Student: Which surface of the target does this minibinder cover? The target is TsaE, a tRNA threonylcarbamoyladenosine biosynthesis protein from unclassified Candidatus Gracilibacteria.

Its sequence is: MQKNEQIFEISDEKSLENIVPKLKKGDKIFFYGDLGAGKTTFIRAILRKFFDDEKIIVRSPTYTYYQEYGDATHGKVFHFDLYRLDDLENFYLIGGDEIIQNSESIALIEWPEILGDSVQPTKKIFISYDENSGKRIFRIEENQ

The 74-residue starting binder is: GPEIIINTDDPDQAADGERAIRLFKRDGLLPPDDELLRLIAEPSPKLPGIYTRTVIRRDRPGRYVKEFFTLPPQ

Predicted structure:
């Protein structure tokens, strides 16, 4: 399998479901983008599609560090927001390394910069807003 | 109504849990009572001052959302 990159331009939230990636066990997905770029909104679309549940409430976990979603059929998905963490030690204190090292868990990680090279993502998603077109740009990179 | 569990033997942590539940309701952070099956609030075993809440909806009783939180200052 070769390395892949896809770029999507989205003008409304309803179109996000058309571009959400499929999740598989062990995925570690890093989300990049400025505050307000749409990271949490996209993660909401991903989780709602993965769990087939339009009622899942997805909030930014900035003050809660991460949220865990689960059931017996789909397993566990963790949504991290590392914005408020100062360093990697704090990530370990909340149990993040155990979650990341588990080959069965799926982790969706906003603000992954403090992880440096300690965690290798399976996907990177870059989200930006183009003021000229009024569209959000999603660049999705697959890593092997 | 929903099943509300504050899972601790420590009375100070139990009081914190009661306060957290009031704040969740005030701030609209819980499903309505007729949609909420169970709420479990408990202190983190590893992180002082950090709590978890687990929310289970009636329409999906096998699915949960769990998150960590801190209480705002009194």
């Amino acid at each position: 399998m070769q390395k892949n990159e896809q770029i999507f331009e989205i003008s409304d939230e309803k179109s996000l479901e058309n571009i959400v990636p499929k999740l598989k066990k062990g995925d570690k997905i890093f989300f990049y983008g400025d505050l307000g770029a749409g990271k949490t909104t996209f993660i909401r679309a991903i989780l709602r599609k993965f769990f087939d549940d339009e009622k899942i409430i997805v909030r930014s976990p900035t003050y809660t560090y991460y949220q865990e979603y689960g059931d017996a059929t789909h397993g566990k998905v963790f949504h991290f927001d590392l914005y408020r963490l100062d360093d990697l030690e704090n990530f370990y204190l909340i149990g993040g390394d155990e979650i990341i090292q588990n080959s069965e868990s799926i982790a969706l990680i906003e603000w992954p910069e403090i992880l440096g090279d300690s965690v290798q993502p399976t996907k990177k998603i870059f989200i930006s807003y183009d003021e000229n077109s009024g569209k959000r740009i999603f660049r999705i990179e697959e890593n092997q | 109504g929903p099943e509300i569990i504050i899972n601790t033997d420590d009375p100070d942590q139990a009081a914190d849990g009661e306060r957290a539940i009031r704040l969740f309701k005030r701030d609209g952070l819980l499903p309505p009572d007729d949609e909420l099956l169970r709420l479990i609030a408990e202190p983190s075993p590893k992180l002082p001052g950090i709590y978890t809440r687990t929310v289970i909806r009636r329409d999906r009783p096998g699915r949960y959302v769990k998150e960590f939180f801190t209480l705002p200052p009194q």

Tutor: It covers an exposed strand of the target, along with nearby loops and a helical patch. The binder's fourth strand pairs with that strand through backbone hydrogen bonds to target Glu68 and Gly70. Every structure and binding outcome here is computed, not measured. Each substitution is made in the best binder so far, the working design, and judged against it.

Student: Is there any binding benefit from Ile50Glu?

Tutor: None. It's predicted to be a serious liability. Ile50 sits in a binder loop and only grazes target Tyr65, yet with glutamate there the binder has no reliable placement on the target. So light a contact hardly explains the loss, though a charge may be costly beside an aromatic ring with nothing to compensate it.

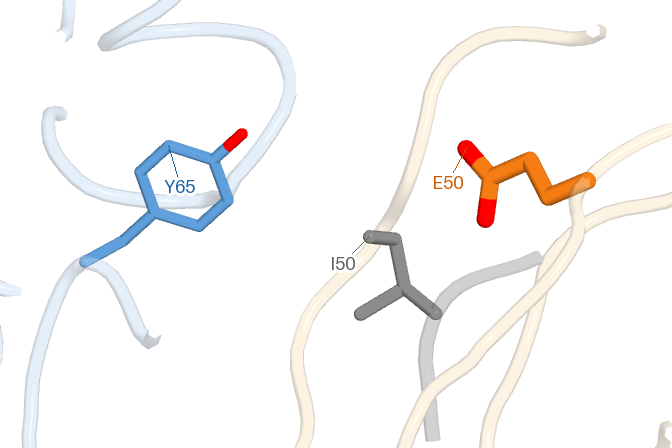
Ile50Glu near target Tyr65, overlaid on the earlier pose, with the old side chain gray, the new one orange and the target blue. The close-ups each come from a single predicted structure, whose polar contacts are dashed; the description keeps to bonds found in a majority of the models.

Student: Would Arg57Ile hurt the binder's grip on the target?

Tutor: Yes, it's expected to weaken binding. Arg57, on the binder's third strand, forms a salt bridge with target Asp53 and rests against target Lys55. The variant's binding arrangement is uncertain, but isoleucine cannot pair with an acid, so the missing bridge is a plausible cause.

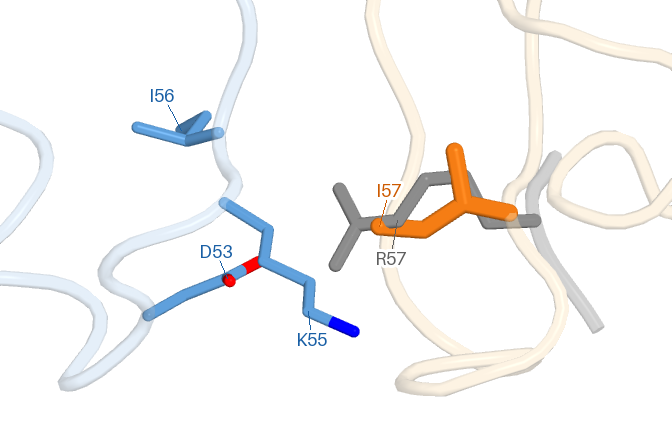
Arg57Ile beside target Asp53, Lys55 and Ile56.

Student: Compare Phe68His with the working design: which binds more tightly?

Tutor: The working design, by a wide predicted margin. Phe68, on the binder's fourth strand, lies against target Tyr66, whereas the histidine variant yields no trustworthy complex. Histidine keeps a ring, but a smaller and more polar one, which suggests that this site needs a broad nonpolar face.

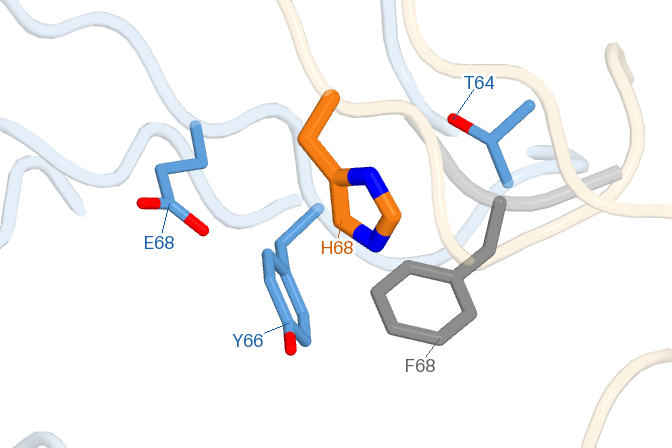
Phe68His overlaid on the earlier pose, with target Thr64, Tyr66 and Glu68.

Student: Is Leu29Lys likely to gain or lose affinity?

Tutor: It's predicted to lose a great deal. Leu29, in a binder loop, leans on target Arg59, and with lysine the binder's position becomes unclear. Leucine can cover the nonpolar stretch of an arginine side chain, while lysine would presumably bring a second positive charge alongside it.

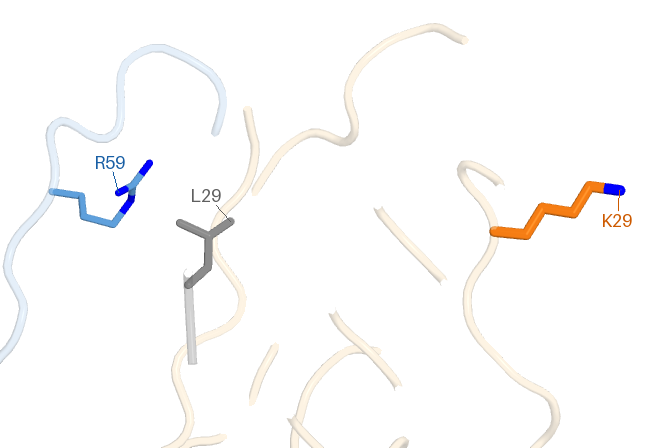
Leu29Lys overlaid on the earlier pose, next to target Arg59.

Student: Which better describes Leu47Gly, a stronger binder than the working design or a weaker one?

Tutor: A much weaker one, as modelled. Leu47 reaches from a binder loop to Leu93 and Ile94 on a target helix. No convincing arrangement emerges with glycine, which removes the side chain and frees the backbone. Lost packing and a looser loop could both contribute.

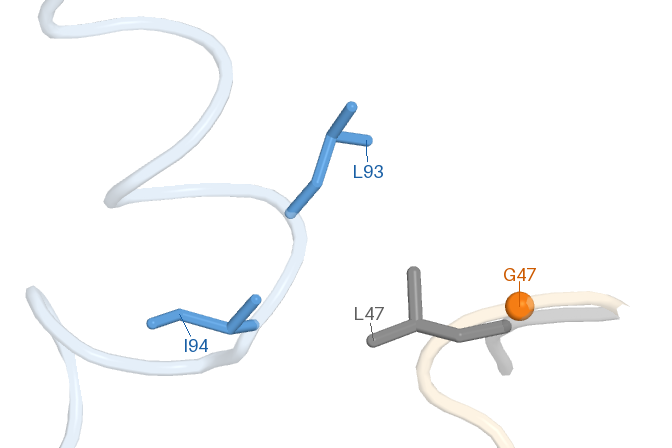
Leu47Gly overlaid on the earlier pose, facing target Leu93 and Ile94.

Student: Does Glu67Lys bring any binding benefit?

Tutor: None. The prediction is a large loss. Glu67, on the binder's fourth strand, lies against target Gln67 and hydrogen bonds to it. The lysine variant cannot be placed with confidence, so its contacts are unknown. Positive charge may suit this spot poorly. The starting binder remains the working design.

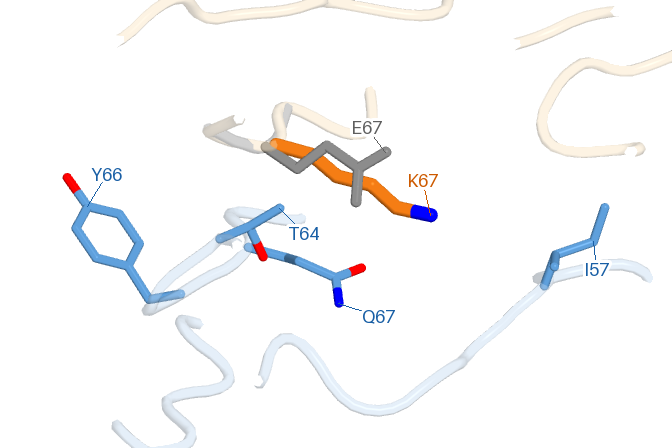
Glu67Lys with target Ile57, Thr64, Tyr66 and Gln67.

Student: Would Glu67Phe hurt the binder's grip?

Tutor: No, it's predicted to improve it greatly. Phenylalanine gives up the hydrogen bond but still presses against target Gln67. Elsewhere, Leu23 and Phe24 of the binder's first helix now meet target Tyr63, and binder Asp27 hydrogen bonds to that tyrosine, while the salt bridge from binder Asp59 to target Lys55 disappears. A reasonable inference is that a large nonpolar ring fits here better than either charged side chain and helps the helix settle onto the target. Glu67Phe joins the working design.

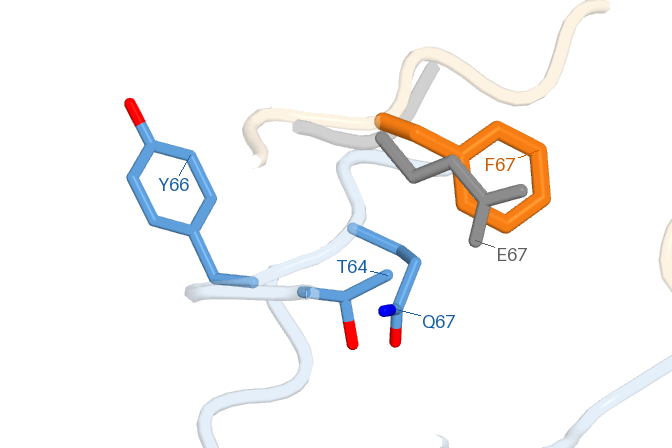
Glu67Phe with target Thr64, Tyr66 and Gln67.

Student: Which binds more tightly, Ile50Phe or this new working design?

Tutor: The working design is predicted to, by far. Binder Ile50 now sits against target Tyr65, and replacing it with phenylalanine leaves no dependable binding arrangement. Since glutamate also fares badly, the site probably needs both nonpolar character and modest size. A rigid ring may simply not fit.

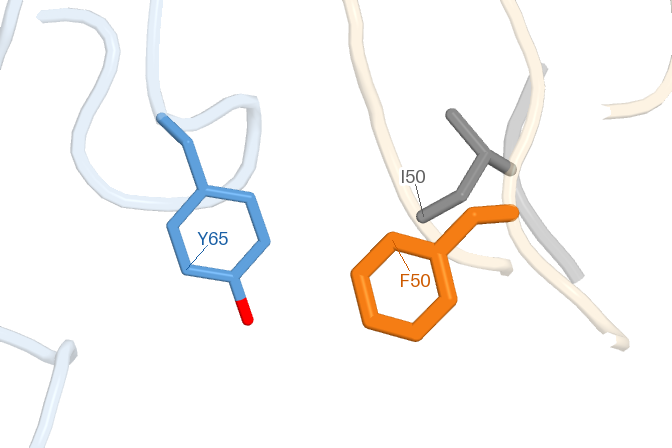
Ile50Phe beside target Tyr65.

Student: How do you assess Gly62Asp, a gain in affinity or a loss?

Tutor: Likely neither; predicted affinity holds. Gly62, in a binder loop, skims target Gly70, Asp71 and Ala72. Aspartate puts a like charge near target Asp71, but binder Asp59 regains its bridge to target Lys55, and binder Leu23 adds a backbone hydrogen bond to target Tyr63. These effects may cancel. The working design keeps glycine.

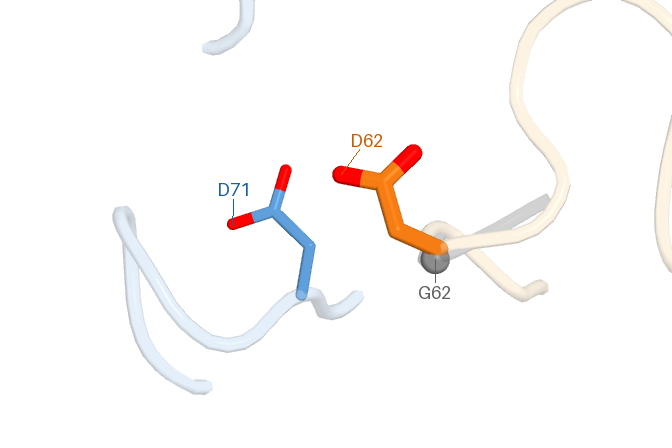
Gly62Asp near target Asp71.

Student: Is Leu29Asn better described as a stronger binder or a weaker one?

Tutor: A far weaker one, by prediction. Binder Leu29 by now nestles among target Arg59, Pro61 and Tyr63. Asparagine retains only the arginine contact, and binder Leu23 and Asp27 lose their hold on target Tyr63. Taken with the lysine result, this suggests that a nonpolar side chain here supports the whole neighbouring patch.

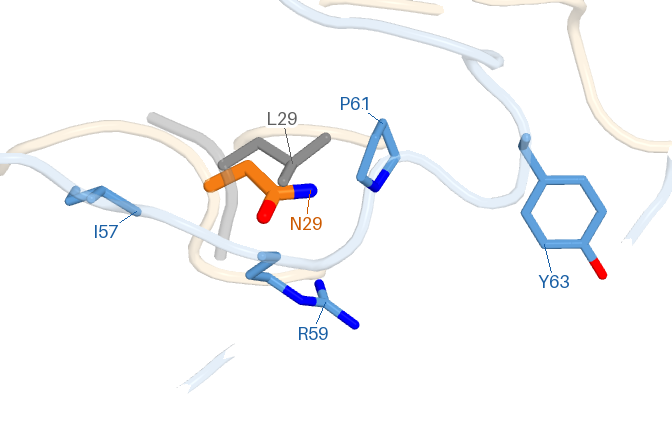
Leu29Asn among target Ile57, Arg59, Pro61 and Tyr63.

Student: Any binding benefit from Thr70Arg?

Tutor: Yes, a predicted benefit. Thr70, just past the binder's fourth strand, makes a backbone hydrogen bond with target Tyr63 and touches target Tyr65. Arginine preserves both and adds a hydrogen bond to that Tyr65, so its longer reach may be what helps. Binder Asp59 also recovers its bridge to target Lys55, and binder Leu47 shifts from target Ile94 to Leu93. Thr70Arg is carried forward.

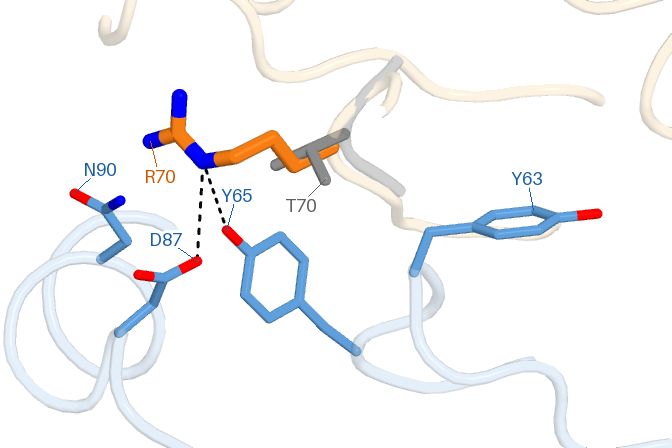
Thr70Arg with target Tyr63, Tyr65, Asp87 and Asn90.

Student: Would Arg53Ile loosen the binder's grip?

Tutor: No, it's expected to tighten it. Neither residue at this position on the binder's third strand makes a lasting target contact, so contacts don't explain the gain. Binder Arg53 lies near target Arg59 in the starting design, so removing its charge might ease repulsion, and isoleucine also suits strands. Both ideas are conjecture. Arg53Ile enters the working design.

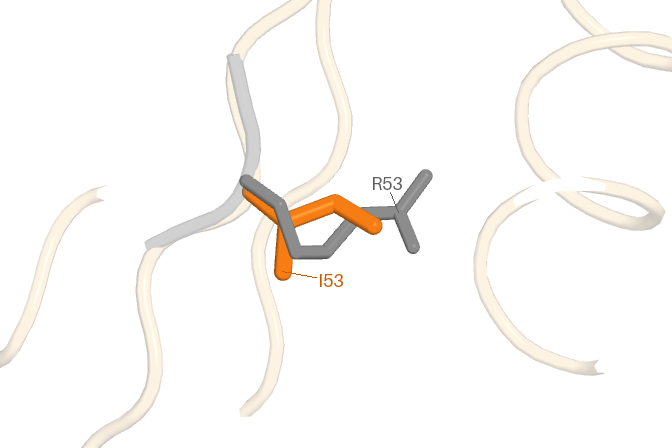
Arg53Ile, with no target residue close enough to be drawn.

Student: Compare Glu35Gln with the working design: which holds the target more tightly?

Tutor: Neither; they look equivalent in the predictions. Glu35, in a binder loop, forms a salt bridge with target Lys55, which glutamine merely brushes. The bridge seems dispensable, perhaps because binder Asp59 also pairs with that lysine. Glutamate stays.

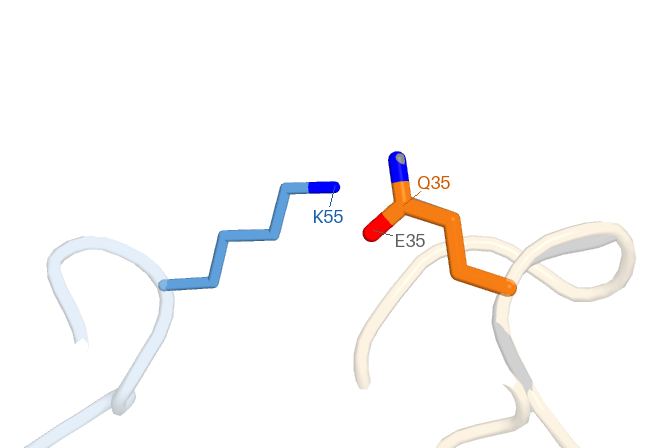
Glu35Gln beside target Lys55.

Student: Should Ile50Val gain or lose affinity?

Tutor: Probably neither; computed affinity holds. Binder Ile50 at this stage contacts target Tyr65 and Ile94, while valine only just reaches the tyrosine. Valine is one carbon smaller but still branched and nonpolar, which may be why it is tolerated where glutamate and phenylalanine are not. Isoleucine is retained.

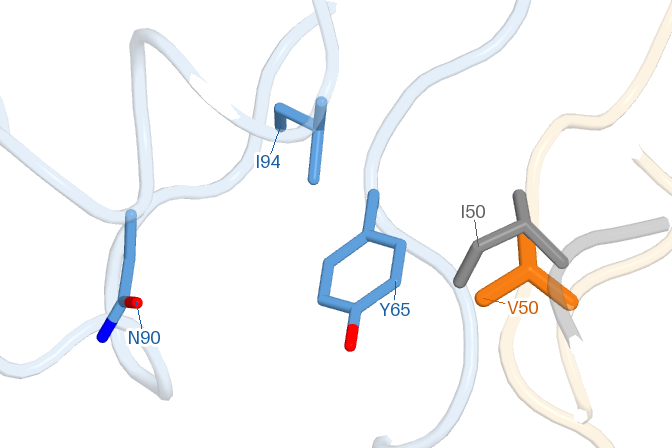
Ile50Val with target Tyr65, Asn90 and Ile94.

Student: Does Val65Thr make a stronger binder or a weaker one?

Tutor: Neither; it's modelled to bind equivalently. Val65, on the binder's fourth strand, rests on target Tyr69, and threonine does the same. The two have nearly the same shape, so the contact apparently tolerates a hydroxyl in place of a methyl group. The working design keeps valine.

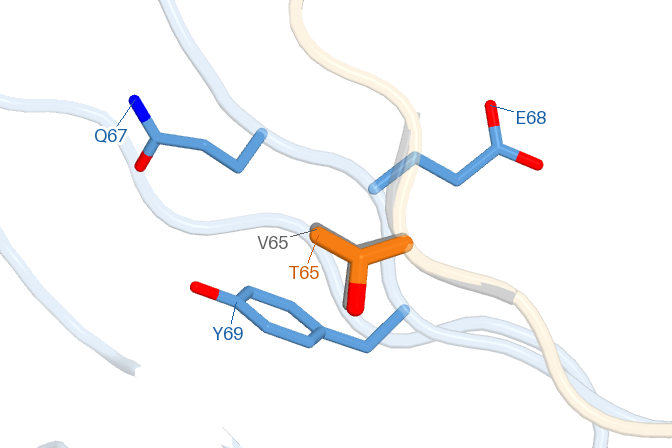
Val65Thr alongside target Gln67, Glu68 and Tyr69.

Student: Is there a binding benefit from Lys46Arg?

Tutor: No benefit and no harm are predicted. Lys46, in a binder loop, lies against target Ile94 and hydrogen bonds to its backbone. Arginine instead meets target Gly95 and forms a salt bridge with target Glu98. That looks like an even trade between two long, positive side chains, and lysine stays.

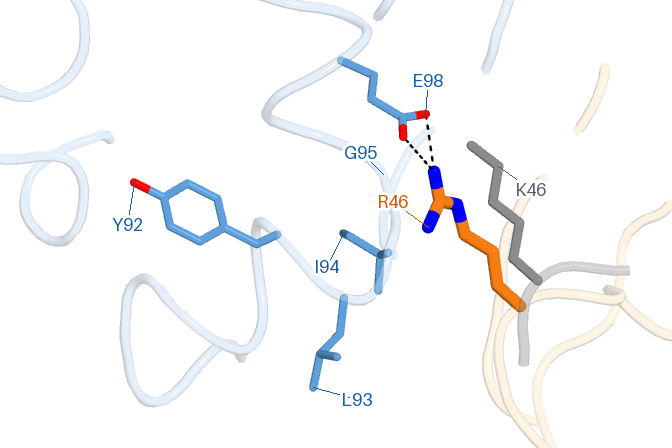
Lys46Arg with target Tyr92, Leu93, Ile94, Gly95 and Glu98.

Student: Would Leu47Gln hurt the binder's grip?

Tutor: No, binding is expected to hold steady. Binder Leu47 covers target Leu93 and Ile94. Glutamine loses the first contact, keeps the second and hydrogen bonds to the backbone of target Ile94. Set beside the glycine result in the starting design, this suggests that the position needs a side chain that reaches the helix, though it can be polar. Leucine remains.

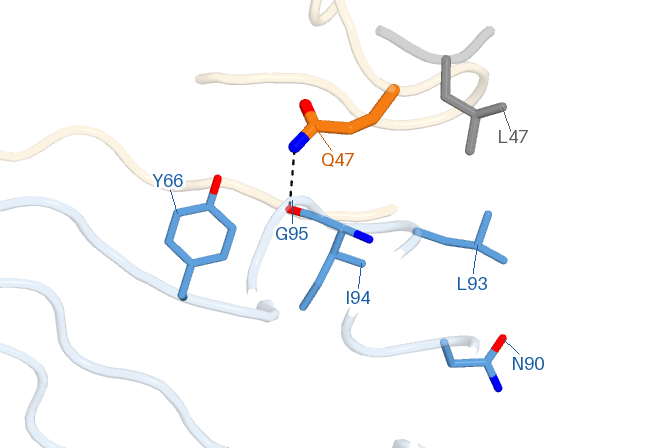
Leu47Gln with target Tyr66, Asn90, Leu93, Ile94 and Gly95.

Student: Which design comes out best overall?

Tutor: Glu67Phe/Thr70Arg/Arg53Ile. It's predicted to bind far better than the starting design, and its interface is modelled with confidence.

Its sequence is: GPEIIINTDDPDQAADGERAIRLFKRDGLLPPDDELLRLIAEPSPKLPGIYTITVIRRDRPGRYVKFFFRLPPQ

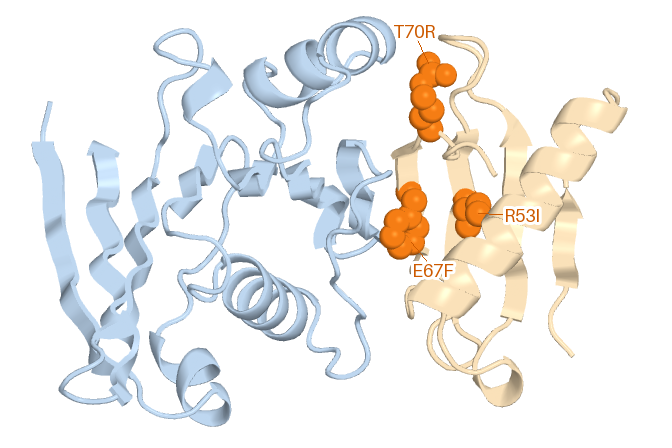
The whole final complex, with the target pale blue, the binder pale orange and the side chains of Glu67Phe/Thr70Arg/Arg53Ile as orange spheres.

Student: So what does this target want from a binder?

Tutor: The predictions favor a strand that pairs with the target's backbone between Tyr63 and Gly70, with nonpolar side chains covering that tyrosine-rich stretch. On the binder, that means phenylalanine at 67 and 68, against target Gln67 and Tyr66 respectively, and a compact isoleucine or valine at 50, beside target Tyr65. It also means leucine at 29, which joins the binder's first helix around target Tyr63.

Around that core, they favor arginine at binder position 70 to hydrogen bond with target Tyr65, arginine at 57 to pair with target Asp53, and isoleucine over arginine at 53, despite its lack of a steady contact. Binder position 47 appears to need a side chain that reaches target Ile94, and either leucine or glutamine serves. Binder positions 35, 46, 62 and 65 each accept the one alternative tried.

The predictions argue against lysine or asparagine at binder position 29, an acid or a bulky ring at 50, glycine at 47, isoleucine at 57, lysine at 67 and histidine at 68. They favor securing close nonpolar packing first, then judging each polar contact on its own, since some appear to matter and others can go at little cost.